# Antibody variants against a putative pterin-4-alpha-carbinolamine dehydratase

A glutamine on a β-strand sat at the heart of this site, where both antibody chains met it. It belonged to the target, a putative bacterial pterin-4-alpha-carbinolamine dehydratase, and the binder was an Fv with a heavy chain (HC) and a light chain (LC). All structures and verdicts on binding here came from prediction, and none was measured.

Target: MEKLRKEEAQDLIKRLKNWKLQDEQISAQWQFTDFTEAMVFINKVAILAERHGHHPEIFNVYNRVRLTLTTHDAGGLTQKDFDLAMAIDELLS

Starting antibody: VH: QITLKESGPTLVKPTQTLTLTCTVSGFSLTKYHVNWIRQPPGKALEWLGVITYKDKKRYNAAFMSRLTITKDNSKNQVVLTMNNMDPVDTATYYCARTGIAVSASDSEYWGQGTLVTVSS VL: DIQMTQSPSSLSASVGDRVTITCKASQDIGWFLAWYQQKPGKAPKLLIYDADDLQTGVPDRFSGSGYGTDFTFTISSLQPEDIATYFCQQSDGLIWTFGQGTKLEIK

Residues were numbered sequentially along each chain. The glutamine, target Q31, and its strand neighbor Q29 formed backbone hydrogen bonds with CDR-H3. CDR-H2 faced target T33 and the acidic D34 and E37, while the LC met the basic target residues K20, R64 and R66. Each variant was compared with the reference, the best design up to that point, which was initially the starting antibody.

## HC A101N + LC W31L

Combining HC A101N in CDR-H3 with LC W31L in CDR-L1 left predicted affinity about the same. Alanine had only grazed the target, whereas asparagine rested against target N18 and W30 and hydrogen-bonded to the N18 backbone. Leucine gave up tryptophan's contacts with target K20, S27, Q29 and R66. A gain may have offset a loss, and neither edit was kept.

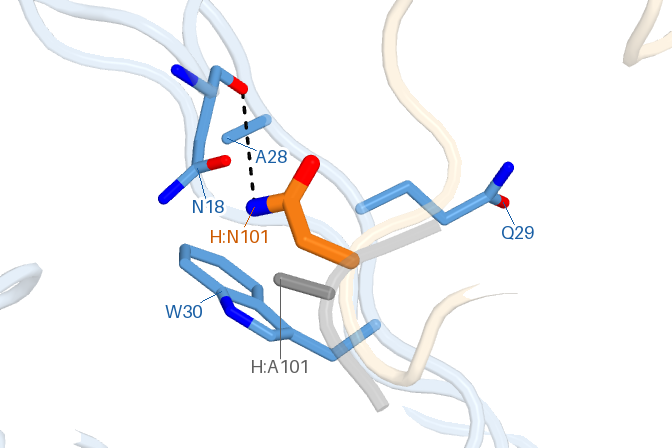
HC A101N is shown with the old side chain in gray, the new one in orange, and target N18, A28, Q29 and W30 in blue. Throughout, dashed lines are the polar contacts of just the one model drawn; the text counts only contacts that most of the models share.

## HC V102L

With HC V102L in CDR-H3, predicted affinity hardly moved. Leucine preserved valine's backbone bond to target Q29 and its packing against Q29 and Q31, and also reached R64. Either aliphatic side chain apparently covered the strand adequately. Valine stayed.

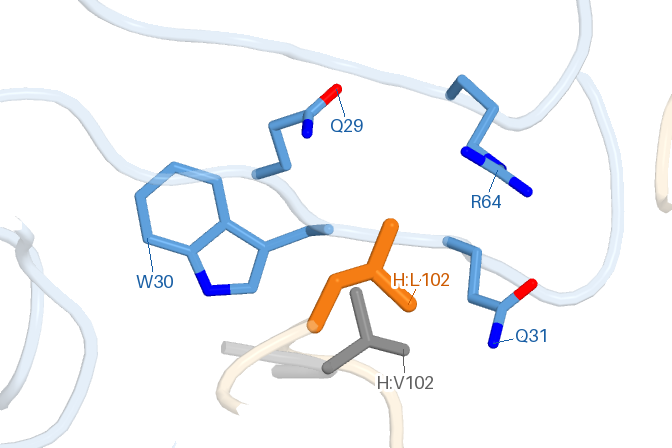
HC V102L is shown with target Q29, W30, Q31 and R64.

## LC D28R + LC L94M

LC D28R in CDR-L1 and LC L94M in CDR-L3 together made little difference to predicted affinity. LC position 28 went from brushing target R64 to having no stable partner, which may explain why charge reversal was tolerated. Methionine lay against target Q31 as leucine had, though a backbone hydrogen bond to it disappeared. The reference was unchanged.

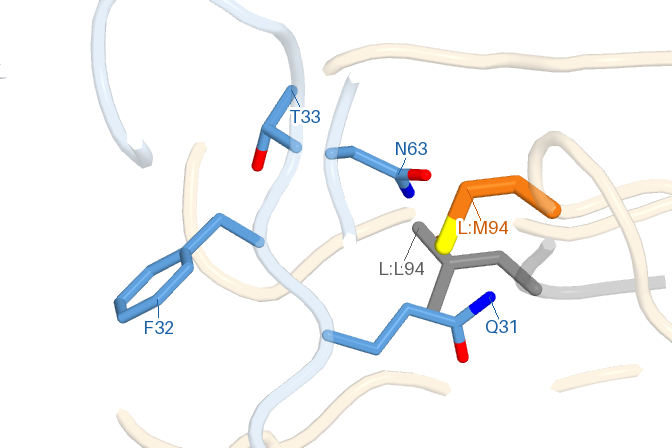
LC L94M appears beside target Q31, F32, T33 and N63.

## HC I100L + LC L94P

Pairing HC I100L in CDR-H3 with LC L94P in CDR-L3 decreased predicted affinity sharply. Both original residues had hydrogen-bonded to target Q31 through their backbones, and the isoleucine had also touched target F32. The variant could not be placed reliably on the target. Proline lacks an amide hydrogen and leucine branches differently from isoleucine, so either could have been responsible. Both were dropped.

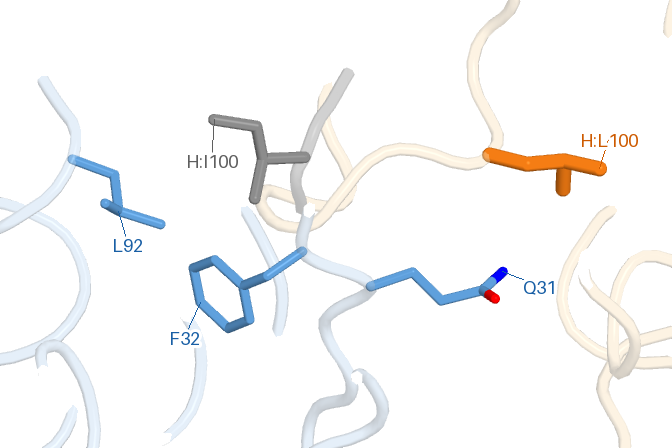
HC I100L is laid onto the earlier design's pose, with target Q31, F32 and L92.

## LC D92L

LC D92L in CDR-L3 increased predicted affinity and became the reference. Aspartate had formed a salt bridge with target R64, while leucine merely skimmed target V61, so the local contacts did not explain the gain. Elsewhere, HC Y53 and K54 settled against target E37, and the HC G99 backbone bonded to target Q31. The antibody may have seated better as a whole.

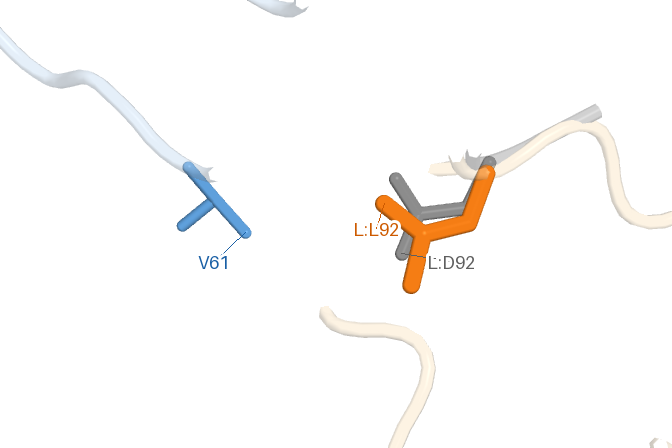
LC D92L is shown near target V61, with the old binder laid onto the new pose.

## HC I100S + LC G93F

When HC I100S was joined by LC G93F in CDR-L3, predicted affinity decreased. Serine kept the backbone bond to target Q31 but lost isoleucine's packing against W30 and F32. Phenylalanine traded glycine's backbone bond to target N63 for contact with Y62, and the pose shifted. Lost hydrophobic contact was a plausible cause, though the edits were not separated. Neither was retained.

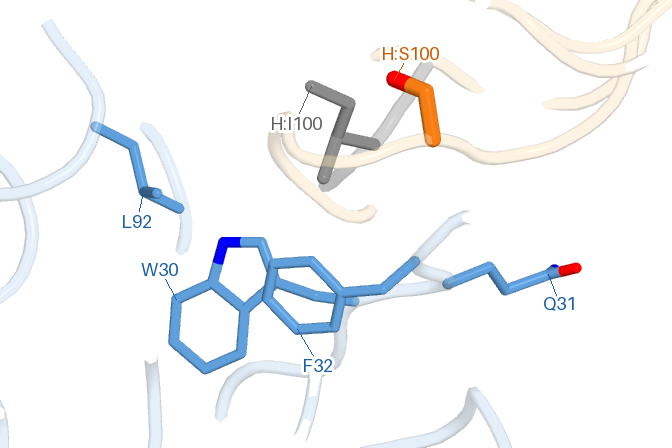
HC I100S is drawn with target W30, Q31, F32 and L92.

## HC I100N

On its own, HC I100N caused a large decrease in predicted affinity. Isoleucine had paired with the target Q31 backbone while lying against W30 and F32, but asparagine yielded no trustworthy model of the complex. This suggested that the aromatic patch needed a nonpolar partner, consistent with the serine variant. Isoleucine remained.

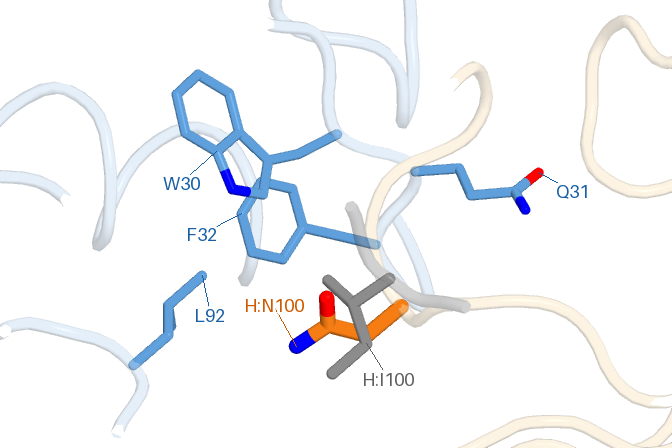
HC I100N is superposed on the earlier design's pose, beside target W30, Q31, F32 and L92.

## HC T52G

After HC T52G in CDR-H2, predicted affinity held roughly steady. Threonine's hydrogen bond and packing with target T33 dwindled to a glancing contact, and HC K54 lost its salt bridge to target E37. New contacts, including HC Y53 against target T33, may have compensated. The reference kept threonine.

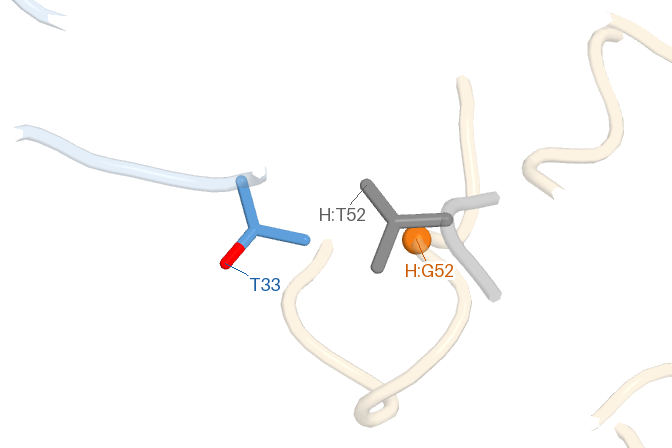
HC T52G appears next to target T33.

## HC H33Y

With HC H33Y in CDR-H1, predicted affinity increased, and the edit was carried forward. Both rings lay against target Q31 and hydrogen-bonded to its backbone, so those contacts offered no clear explanation. Nearby, HC Y53 gained contact with target T33, while HC T52 lost its hydrogen bond there. Tyrosine's longer reach perhaps suited the distance to the target backbone.

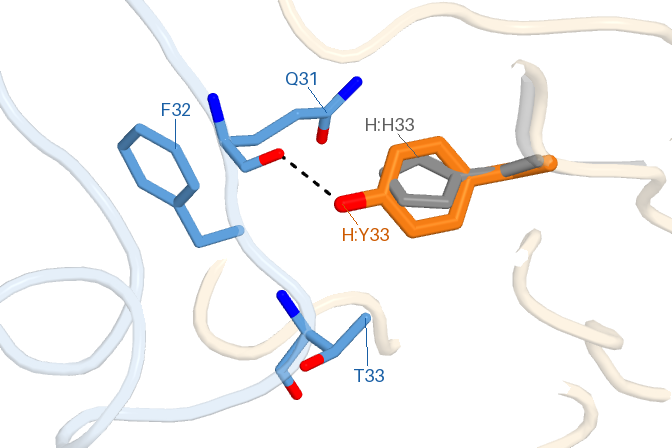
HC H33Y is shown with target Q31, F32 and T33.

## HC D55G

HC D55G in CDR-H2 had no appreciable effect on predicted affinity. Neither aspartate nor glycine engaged the target consistently, which probably explained why the charge was dispensable. The edit was not adopted.

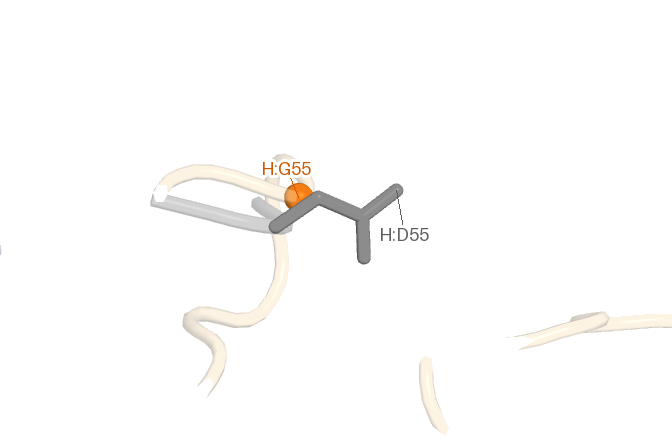
HC D55G is shown with no target residue near enough to draw.

## HC Y33H + LC G93W

For HC Y33H + LC G93W, predicted affinity decreased steeply. Histidine still bonded to the target Q31 backbone but no longer packed against that residue. Tryptophan lay against target V61 and Y62, replacing glycine's backbone bond to N63. Histidine alone had carried a smaller penalty relative to tyrosine, so the bulky indole probably added to the cost. The reference stood.

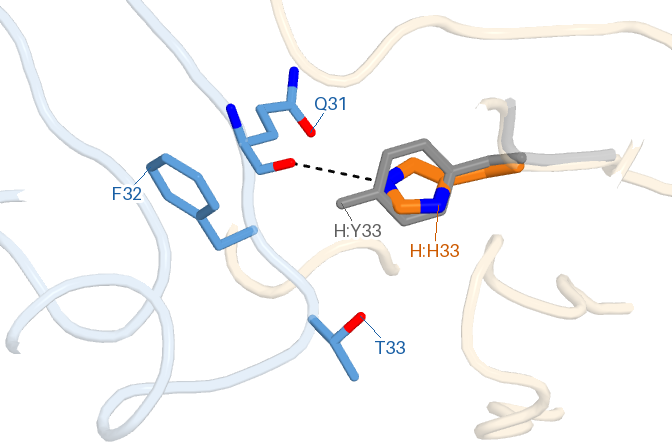
HC Y33H is drawn beside target Q31, F32 and T33.

## LC L94K

LC L94K in CDR-L3 greatly decreased predicted affinity and was discarded. Leucine had rested on target Q31 and T33, whereas lysine lay against Y62 instead. Since methionine had been tolerated in an earlier pair, this position seemed to suit a nonpolar side chain, perhaps because a charge was costly to bury there.

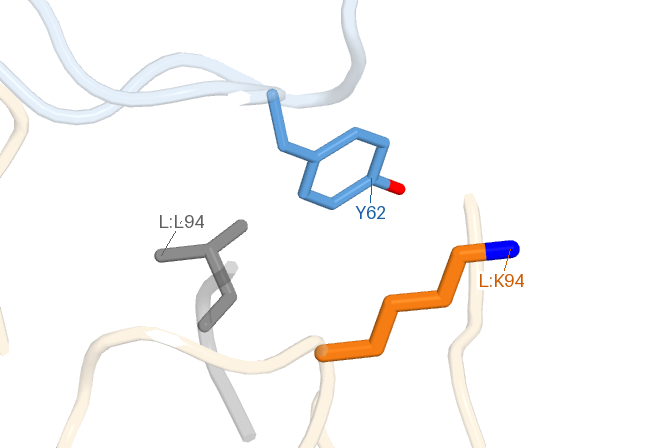
LC L94K is shown with target Y62, with the old binder placed onto the new pose.

## HC T52Y

A variant carrying HC T52Y in CDR-H2 showed decreased predicted affinity. Tyrosine touched target T33 as threonine had, but LC L94 left target Q31 and T33 for N63. Given that glycine had been tolerated here, the large ring may have crowded the interface. Threonine was retained.

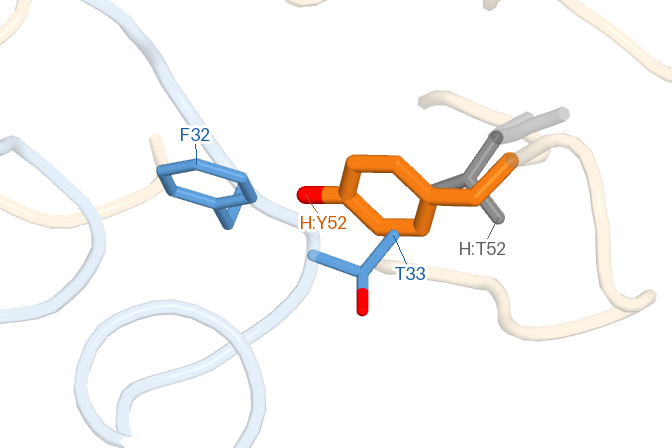
HC T52Y appears with target F32 and T33.

## LC W31D + LC G93L

Together, LC W31D in CDR-L1 and LC G93L in CDR-L3 increased predicted affinity, and both entered the reference. Tryptophan had lain against target F59 and R66. Aspartate instead formed a salt bridge with that arginine, as did LC D50. Leucine exchanged glycine's backbone bond to target N63 for packing against Y62. Charge pairing and hydrophobic contact could each have helped, but their shares were unknown.

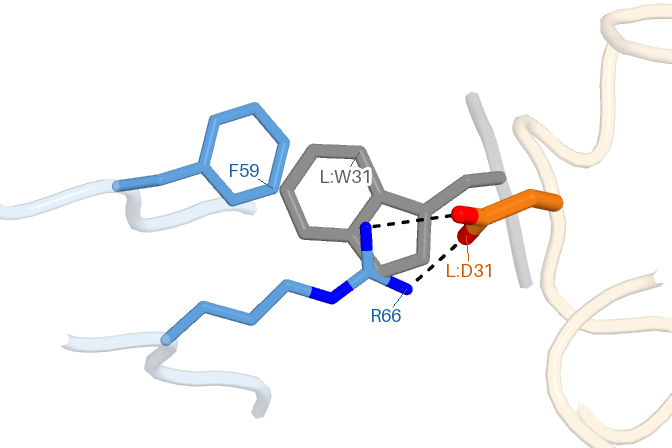
LC W31D is shown with target F59 and R66.

## HC Y33H + LC G30D

Combining HC Y33H with LC G30D in CDR-L1 brought a large decrease in predicted affinity. Tyrosine had packed against target Q31 and bonded to the backbones of Q31, F32 and T33, of which histidine kept only the Q31 bond. Aspartate grazed target F59 where glycine had made no lasting contact, and LC D50 lost its bridge to target R66. Histidine probably contributed, as before, while aspartate's role was unresolved. Neither edit was kept.

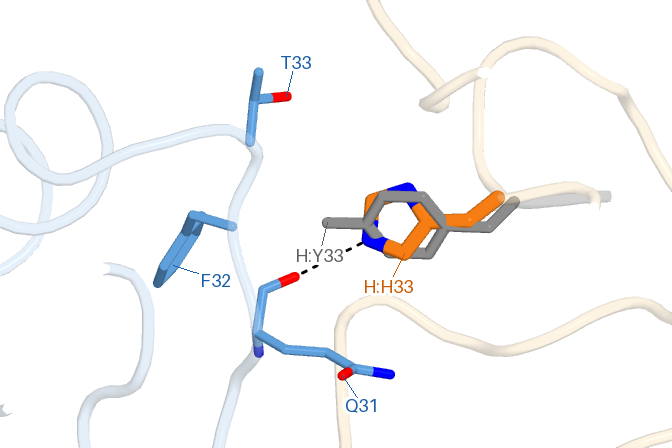
HC Y33H appears alongside target Q31, F32 and T33.

## What the target favored in a binder

The best design carried HC H33Y + LC W31D + LC D92L + LC G93L. Its interface was modelled with confidence, and its predicted affinity was far above that of the start.

Final antibody: VH: QITLKESGPTLVKPTQTLTLTCTVSGFSLTKYYVNWIRQPPGKALEWLGVITYKDKKRYNAAFMSRLTITKDNSKNQVVLTMNNMDPVDTATYYCARTGIAVSASDSEYWGQGTLVTVSS VL: DIQMTQSPSSLSASVGDRVTITCKASQDIGDFLAWYQQKPGKAPKLLIYDADDLQTGVPDRFSGSGYGTDFTFTISSLQPEDIATYFCQQSLLLIWTFGQGTKLEIK

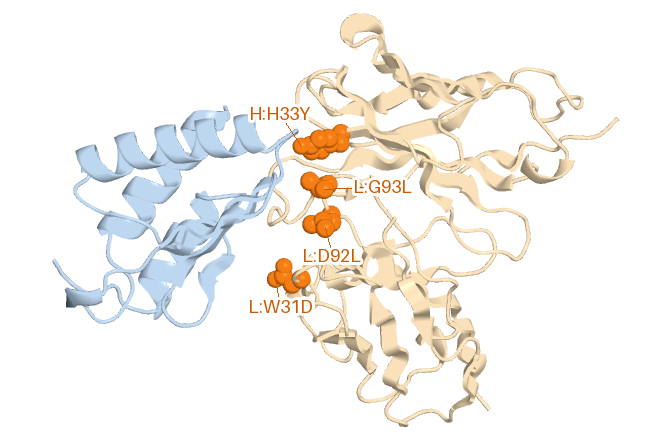
The whole final complex is shown with the target in pale blue, the binder in pale orange, and side chains that differ from the start as orange spheres.

The predictions favored a CDR-H3 backbone paired with target Q29 and Q31, with isoleucine at HC 100 against target W30 and F32, and valine or leucine at HC 102. Tyrosine was preferred to histidine at HC 33, facing the target backbone from Q31 to T33. In CDR-L3, the best model placed leucines at LC 92 and 93 against target Y62 and at LC 94 against target T33.

Complementary charges flanked this core. HC K54 and K56 met target E37 and D34, while LC D31, D50 and D53 met the basic patch of target K20, R64 and R66. These roles rested mainly on modelled contacts, and LC D31 and L93 were supported only as a pair. A salt bridge was no guarantee of benefit, since leucine outperformed aspartate at LC 92.

The predictions argued against a polar residue at HC 100, lysine at LC 94 and a bulky ring at HC 52. Aromatics at LC 93, proline at LC 94, leucine at HC 100 and aspartate at LC 30 also warranted caution, although each appeared only alongside another edit.